Student: The target is Rho GTPase-activating protein gacX: STVEEVNIPLFLHNGFKYIIQHGLGIEGIFRIAGTKDKVKQLQMQLDKGENIDYDASKVDPVDLADLMKIYFRELPDCLLQSDQYDHFISLLTLDRLGQIQKLRELVSSLRPENREMLKQLIWFLGRIAVNSTTNKMSEENLGLVWGPNLLWKGGKAVSTTDMMELMAGAGKIKLIVTLLIEEQEHVF

The starting antibody Fv, with heavy (HC) and light (LC) chains each numbered sequentially, is: VH: QVQLVQSGAEVKKPGASVKVSCKASGYTFTSYYMHWVRQAPGQGLEWMGRIDPSDSYEHYNEKFKGKATMTSDTSASTAYMELSSLRSDDTAVYYCARGYDDDDAWFDYWGQGTTVTVSS VL: DIVMTQSPSTLSASVGDRVTITCKADENIESYLAWYQQKPGKAPKLLISDASKLQSGVPSRFSGSGSGTEFTLTISSLQPDDFATYFCQQYNNIPWTFGQGTKLEIK

In silico complex, binder last:
Amino acid sequence: STVEEVNIPLFLHNGFKYIIQHGLGIEGIFRIAGTKDKVKQLQMQLDKGENIDYDASKVDPVDLADLMKIYFRELPDCLLQSDQYDHFISLLTLDRLGQIQKLRELVSSLRPENREMLKQLIWFLGRIAVNSTTNKMSEENLGLVWGPNLLWKGGKAVSTTDMMELMAGAGKIKLIVTLLIEEQEHVF
Amino acid sequence: QVQLVQSGAEVKKPGASVKVSCKASGYTFTSYYMHWVRQAPGQGLEWMGRIDPSDSYEHYNEKFKGKATMTSDTSASTAYMELSSLRSDDTAVYYCARGYDDDDAWFDYWGQGTTVTVSS
Amino acid sequence: DIVMTQSPSTLSASVGDRVTITCKADENIESYLAWYQQKPGKAPKLLISDASKLQSGVPSRFSGSGSGTEFTLTISSLQPDDFATYFCQQYNNIPWTFGQGTKLEIK
């Protein structure tokens, strides 16, 4: 097969490598909160376009994990594309085989840059999940944590009503992300 | 009206265990973290850990890892903390406290406290 | 662990006085600080979050200020109900830690 050029942000590419090297054994990685002032400082560096040398700065993998979640949550539109929300949620009405087939279809219809970023993210989350006996982050736990960062109904503002609606759909989004991680070889 | 009601005082011998309960009412139990905080006699407050009732995920202060076990029963809207291998320096008041999440980890509602006394 | 140090440990004051309690962190915690009031035999009560955000139902004579490593709780005109022990708590990084407390007593 032809090797396509990878076109994801450098900080994510290098960040995945760094966490694979230093963070696979950290209990609760992506679930436990990082140090808020340090995460804010990293975010400011990213926003200014600065390169972050994670090894030289001895960045805590937990802080980097928070930075990654913030990056996805602050995208102009969610990675899975908010106009596809109902289509993703509706796949849960199908049996497992149908879910996988529909998920493959939905993923193939994403913008190419979103599809490539999703593929690499899901591959990376799979690497975390393989070590779940140590880090306690199964596919389902990663689905719970990553779901709200990858898919929401339109708009960015969170209100009291939006919070209630987000919580009502959280279990369904968790299942979709869990399925992405578990079945990535059949979806991508 | 948010309310956290804890189980009653306990007197235990060294080496025993104790399980303290915290029954929540007036809010959606699974929407908030439940934290446990201890206060030894005449001392300050010490955070022990928390549980997310929505999926039973626990995070402990390293100091209490192996000493405390936190659980919850969503059908009863009740959180529990079990202390094992009790020693005299485990004598304290133990509070449950509600927090929204790790970003807003201030505790807006507290149980009345459960006094655990460990003496021979 | 972030160490929170309060001063003074004990403060004697009269009704009507303006009192100030200081809380210092041993590293930058931005504004991720809460203040609690605790009366004997009772659970702590949240007064202030985010260093300065007064909680609902807390009298306006209470105020908080500060950022970074130094924070203050101020009671502008002390009332009889305010004699209690006050704790600060940081939530910048886990584990969440409290100051050792400041006991406010009647002079």

Tutor: All structures and outcomes here are computed predictions, with no experimental confirmation.

Student: In the first round, does HC E58T make the association with the target less stable?

Tutor: Yes, it is predicted to become less stable. Threonine removes a negative charge from CDR-H2, but neither version has a reliable pose, so contacts can't explain the drop. The starting design remains the parent sequence.

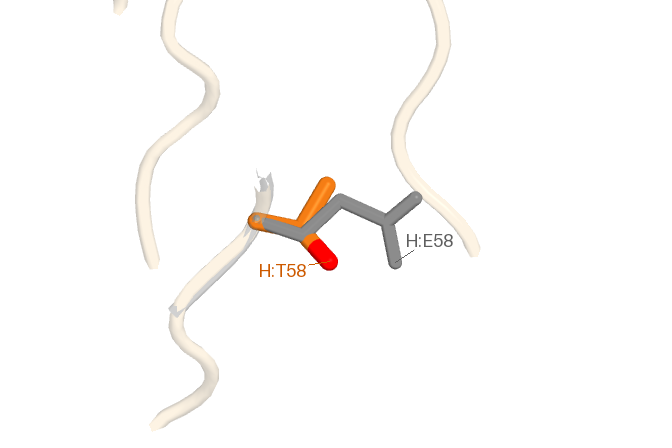
HC E58T, with the old side chain gray and the new one orange; target residues, blue in close-ups, are too distant to appear. Dashes in these pictures mark polar contacts in a single prediction; only those that persist from model to model count as bonds in the text.

Student: Up, down, or flat: binding after HC E58D?

Tutor: Up, in the prediction. Aspartate keeps the charge on a shorter side chain. It has no consistent target contact at this stage, so the cause is unclear. This becomes the parent sequence.

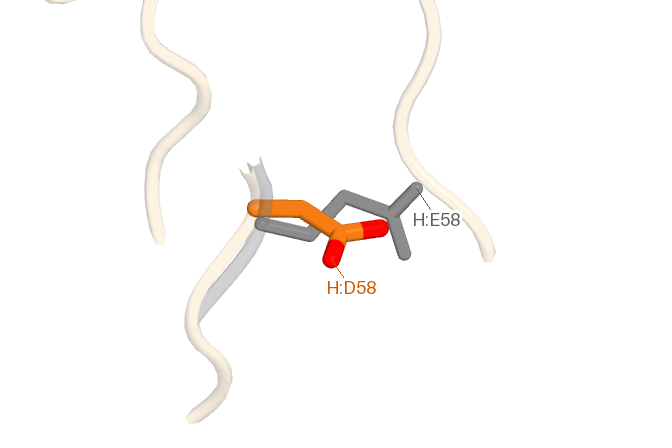
HC E58D, with no target residue near enough to draw.

Student: What is your best estimate for LC N28Y with LC E30N: is binding strengthened, weakened or preserved?

Tutor: Greatly weakened, by this estimate. In CDR-L1, LC N28 grazes target D37 and LC E30 rests against it. With a bulky ring added and a charge removed, the binder can't be placed reliably. Either substitution could be responsible, and neither is kept.

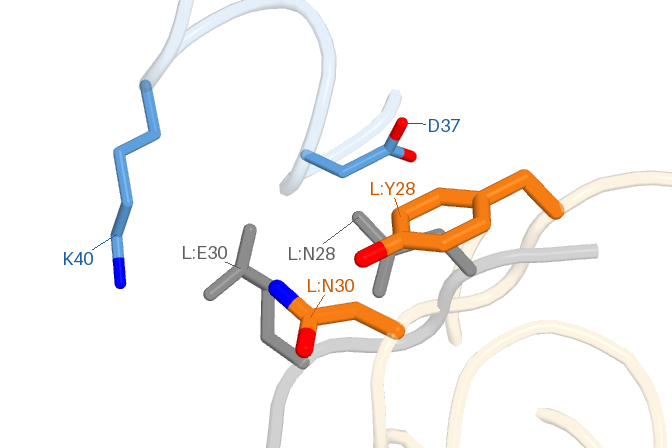
LC N28Y and LC E30N, with target D37 and K40.

Student: Assess whether LC N28H with LC N92R damages binding.

Tutor: It does; predicted binding suffers badly. While LC N28 only brushes target D37, LC N92 in CDR-L3 packs against it and hydrogen-bonds to it and to the target backbone at K36 and D37. The variant has no dependable pose. A long arginine may not fit that network, though its effect isn't isolated. The parent sequence stands.

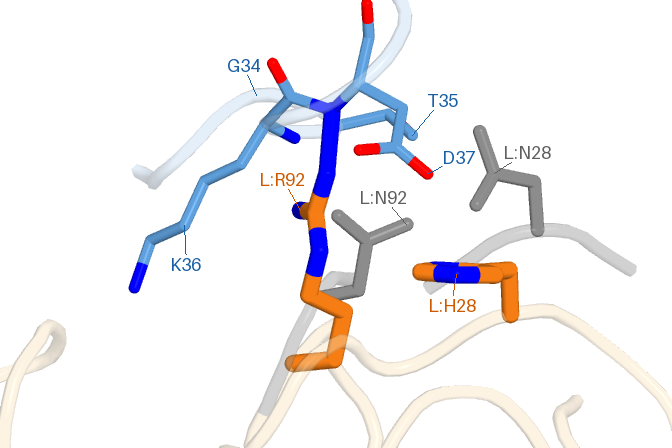
LC N28H and LC N92R, with target G34, T35, K36 and D37.

Student: Indicate whether LC W96L raises, lowers, or preserves binding.

Tutor: It lowers predicted binding sharply and is dropped. This CDR-L3 tryptophan only skims target K36, yet leucine leaves the pose uncertain. So slight a contact explains little; perhaps the large ring supports the neighbouring loops.

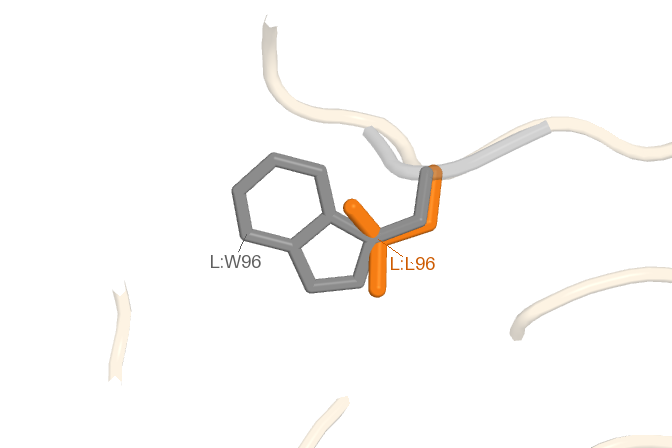
LC W96L, with the old binder overlaid on the new pose and no target residue in range.

Student: Is LC I94K predicted to strengthen or weaken binding?

Tutor: To weaken it considerably, so isoleucine stays. LC I94 lightly touches target A33, and the lysine variant has no clear placement. A positive charge may be unwelcome beside that small nonpolar residue.

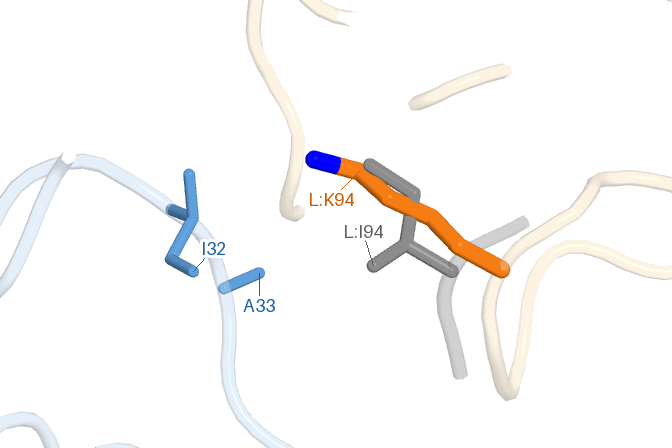
LC I94K, with target I32 and A33.

Student: Does LC Y32H make the association less stable?

Tutor: Yes, far less stable, as modelled. The CDR-L1 tyrosine lies against target K36, whereas histidine gives no trustworthy pose. Its smaller, more polar ring probably covers the lysine's hydrocarbon stem less well. Tyrosine is retained.

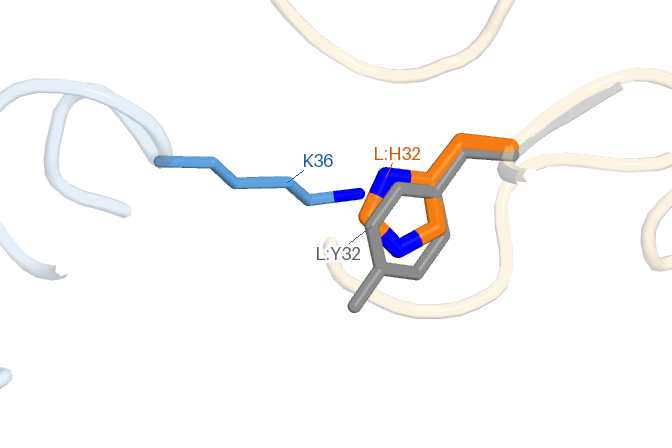
LC Y32H and target K36, with the old binder overlaid on the new pose.

Student: Up, down, or flat: binding after HC R50W with LC E30D?

Tutor: Far up, by the prediction. HC R50 in CDR-H2 grazes target R31; tryptophan brushes both R31 and I32, plausibly easing repulsion between the arginines. LC D30 still rests on target D37, close to its like charge, but gains a salt bridge to target K40.

Elsewhere, HC Y57 gains packing on target M137 and N141, and a backbone hydrogen bond to target K36 passes from HC D102 to HC D103. The credit can't be divided, and both substitutions enter the parent sequence.

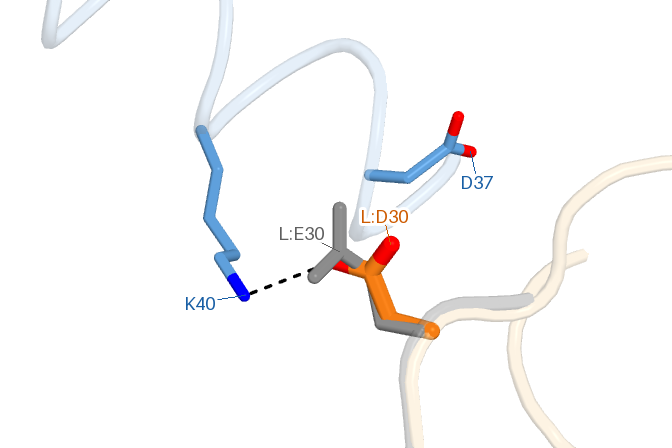
LC E30D, with target D37 and K40.

Student: Would you estimate that HC Y57E strengthens, weakens or preserves binding?

Tutor: It weakens predicted binding severely. This CDR-H2 tyrosine nestles against target R31, K136, M137 and N141 and hydrogen-bonds to the K136 backbone. Glutamate yields no reliable pose despite those positive neighbours, suggesting that the site needs the ring's broad surface. The parent sequence is unchanged.

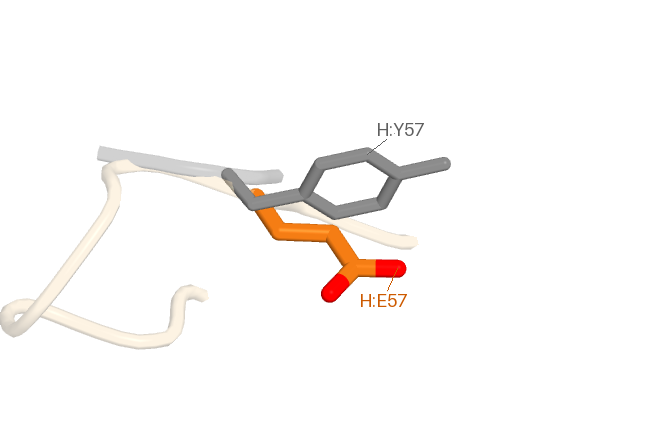
HC Y57E, with the old binder overlaid on the new pose and no target residue close enough to show.

Student: Assess whether LC D30K with LC N93H damages binding.

Tutor: It does; modelled binding suffers heavily, and the pair is discarded. LC K30 still touches target D37 but loses the salt bridge to target K40. LC H93 keeps asparagine's packing and hydrogen bond with target T35. LC Y32 gains a hydrogen bond to target K40, but target D37 loses its hydrogen bond from LC N28 and its packing with LC N92. These losses may together explain the fall.

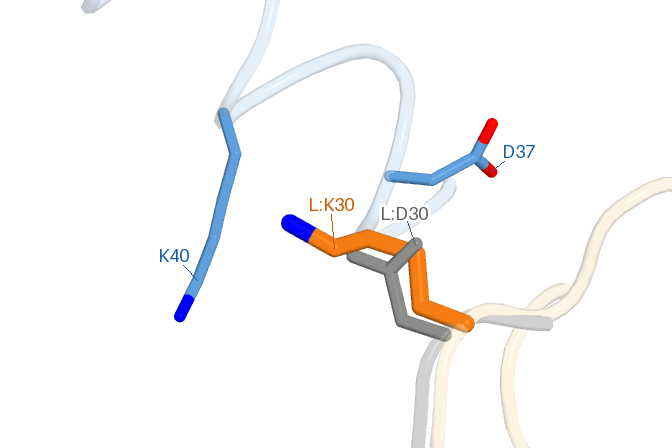
LC D30K, with target D37 and K40.

Student: Does HC D103Y with LC N93S raise, lower, or preserve binding?

Tutor: It raises predicted binding. In CDR-H3, HC D103 packs against target K36 and bonds to it through the backbone. Tyrosine reaches further, packing against target A33, K36 and D66 and hydrogen-bonding to D66 and K69. HC D102 recovers its packing on target A33 and its backbone bond to K36.

LC S93 preserves the contacts with target T35, so tyrosine seems the likelier contributor, though no variant separates them. Both join the parent sequence.

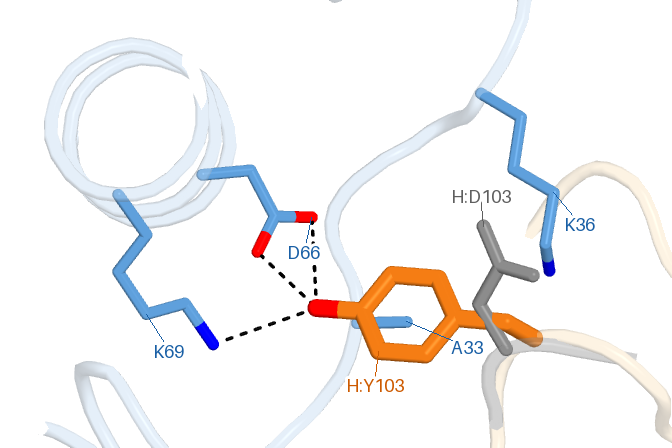
HC D103Y, with target A33, K36, D66 and K69.

Student: Is HC D55T predicted to strengthen or weaken binding?

Tutor: Predicted to weaken it greatly. HC D55 in CDR-H2 forms a salt bridge with target R31. Neutral threonine can't replace that pairing, which may be why the pose becomes uncertain. Aspartate stays.

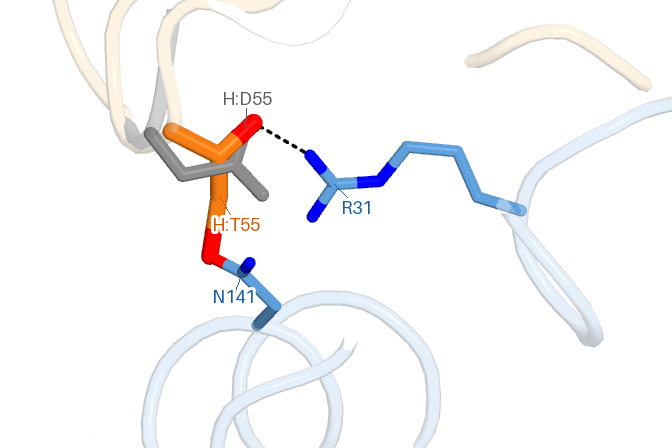
HC D55T and target R31 and N141, with the old binder overlaid on the new pose.

Student: Does LC D30R with LC I94V make the association less stable?

Tutor: Yes, though only slightly in the prediction. Arginine trades the salt bridge with target K40 for one with D37 and packs against both, perhaps compensating in part. Valine keeps isoleucine's faint touch on target A33 but loses I32.

Hydrogen bonds from LC N28 to target D37 and from LC N92 to the target K36 backbone are lost, and the backbone bond to K36 shifts from HC D102 to HC Y103. Neither substitution is carried forward.

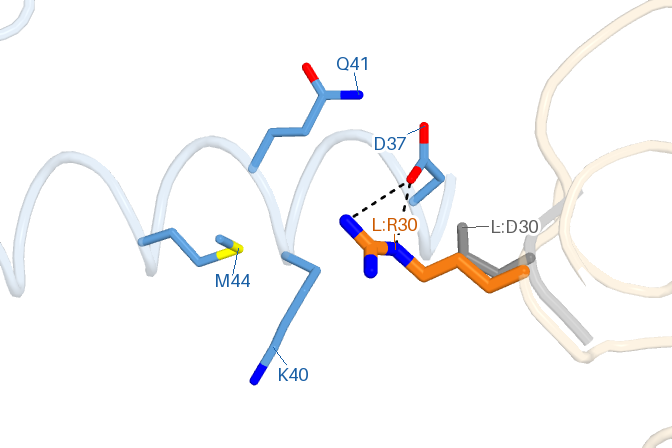
LC D30R, with target D37, K40, Q41 and M44.

Student: Up, down, or flat in this round: binding after HC D102I?

Tutor: About flat, as computed. HC D102 packs against target A33 and hydrogen-bonds to its backbone. Isoleucine gives up that bond but packs against target I32 as well, while HC Y103 takes over the backbone bond to target K36. Nonpolar contact seems to offset the polar loss, and the parent sequence is kept.

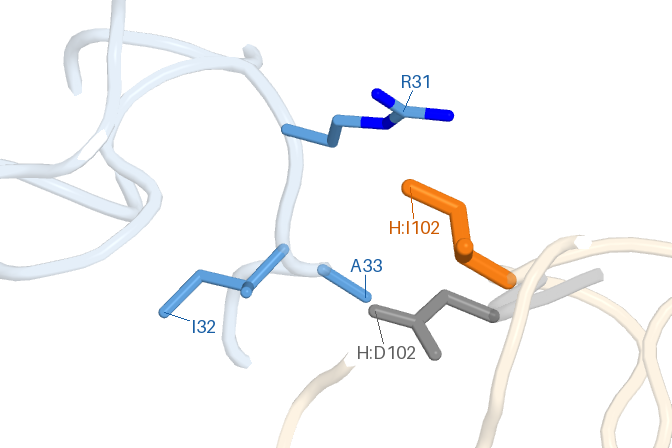
HC D102I, with target R31, I32 and A33.

Student: Which design is best overall?

Tutor: The one carrying HC R50W, E58D and D103Y with LC E30D and N93S. Its predicted binding is far better than the start's, and its interface is confidently modelled: VH: QVQLVQSGAEVKKPGASVKVSCKASGYTFTSYYMHWVRQAPGQGLEWMGWIDPSDSYDHYNEKFKGKATMTSDTSASTAYMELSSLRSDDTAVYYCARGYDDYDAWFDYWGQGTTVTVSS VL: DIVMTQSPSTLSASVGDRVTITCKADENIDSYLAWYQQKPGKAPKLLISDASKLQSGVPSRFSGSGSGTEFTLTISSLQPDDFATYFCQQYNSIPWTFGQGTKLEIK

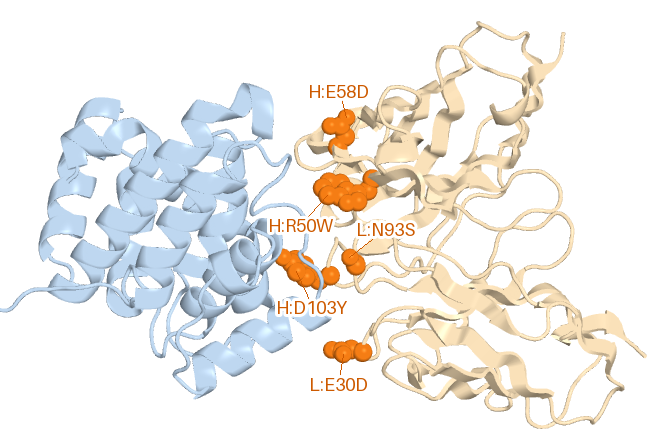
The final complex, with the target pale blue, the binder pale orange and side chains that differ from the start as orange spheres.

Student: What does this target want from a binder?

Tutor: The predictions favor acids facing its positive residues: HC D52 and D55 at target R31, LC D30 at target K40, and HC D58, which pairs with target K136 in the final complex. They also favor tyrosines that supply broad packing: HC Y57 at target R31, K136, M137 and N141, HC Y103 around target K36 and D66, and LC Y32 on target K36. Compact polar residues complete the interface, with LC N28 and N92 hydrogen-bonding to target D37 and LC S93 to target T35.

HC position 102 tolerates isoleucine. The predictions disfavor removing the HC D55 charge, replacing the aromatics at HC 57, LC 32 or LC 96 with smaller residues, and putting lysine at LC 94. Positive residues at LC 30 or LC 92 also look unfavorable, though that evidence comes only from paired substitutions.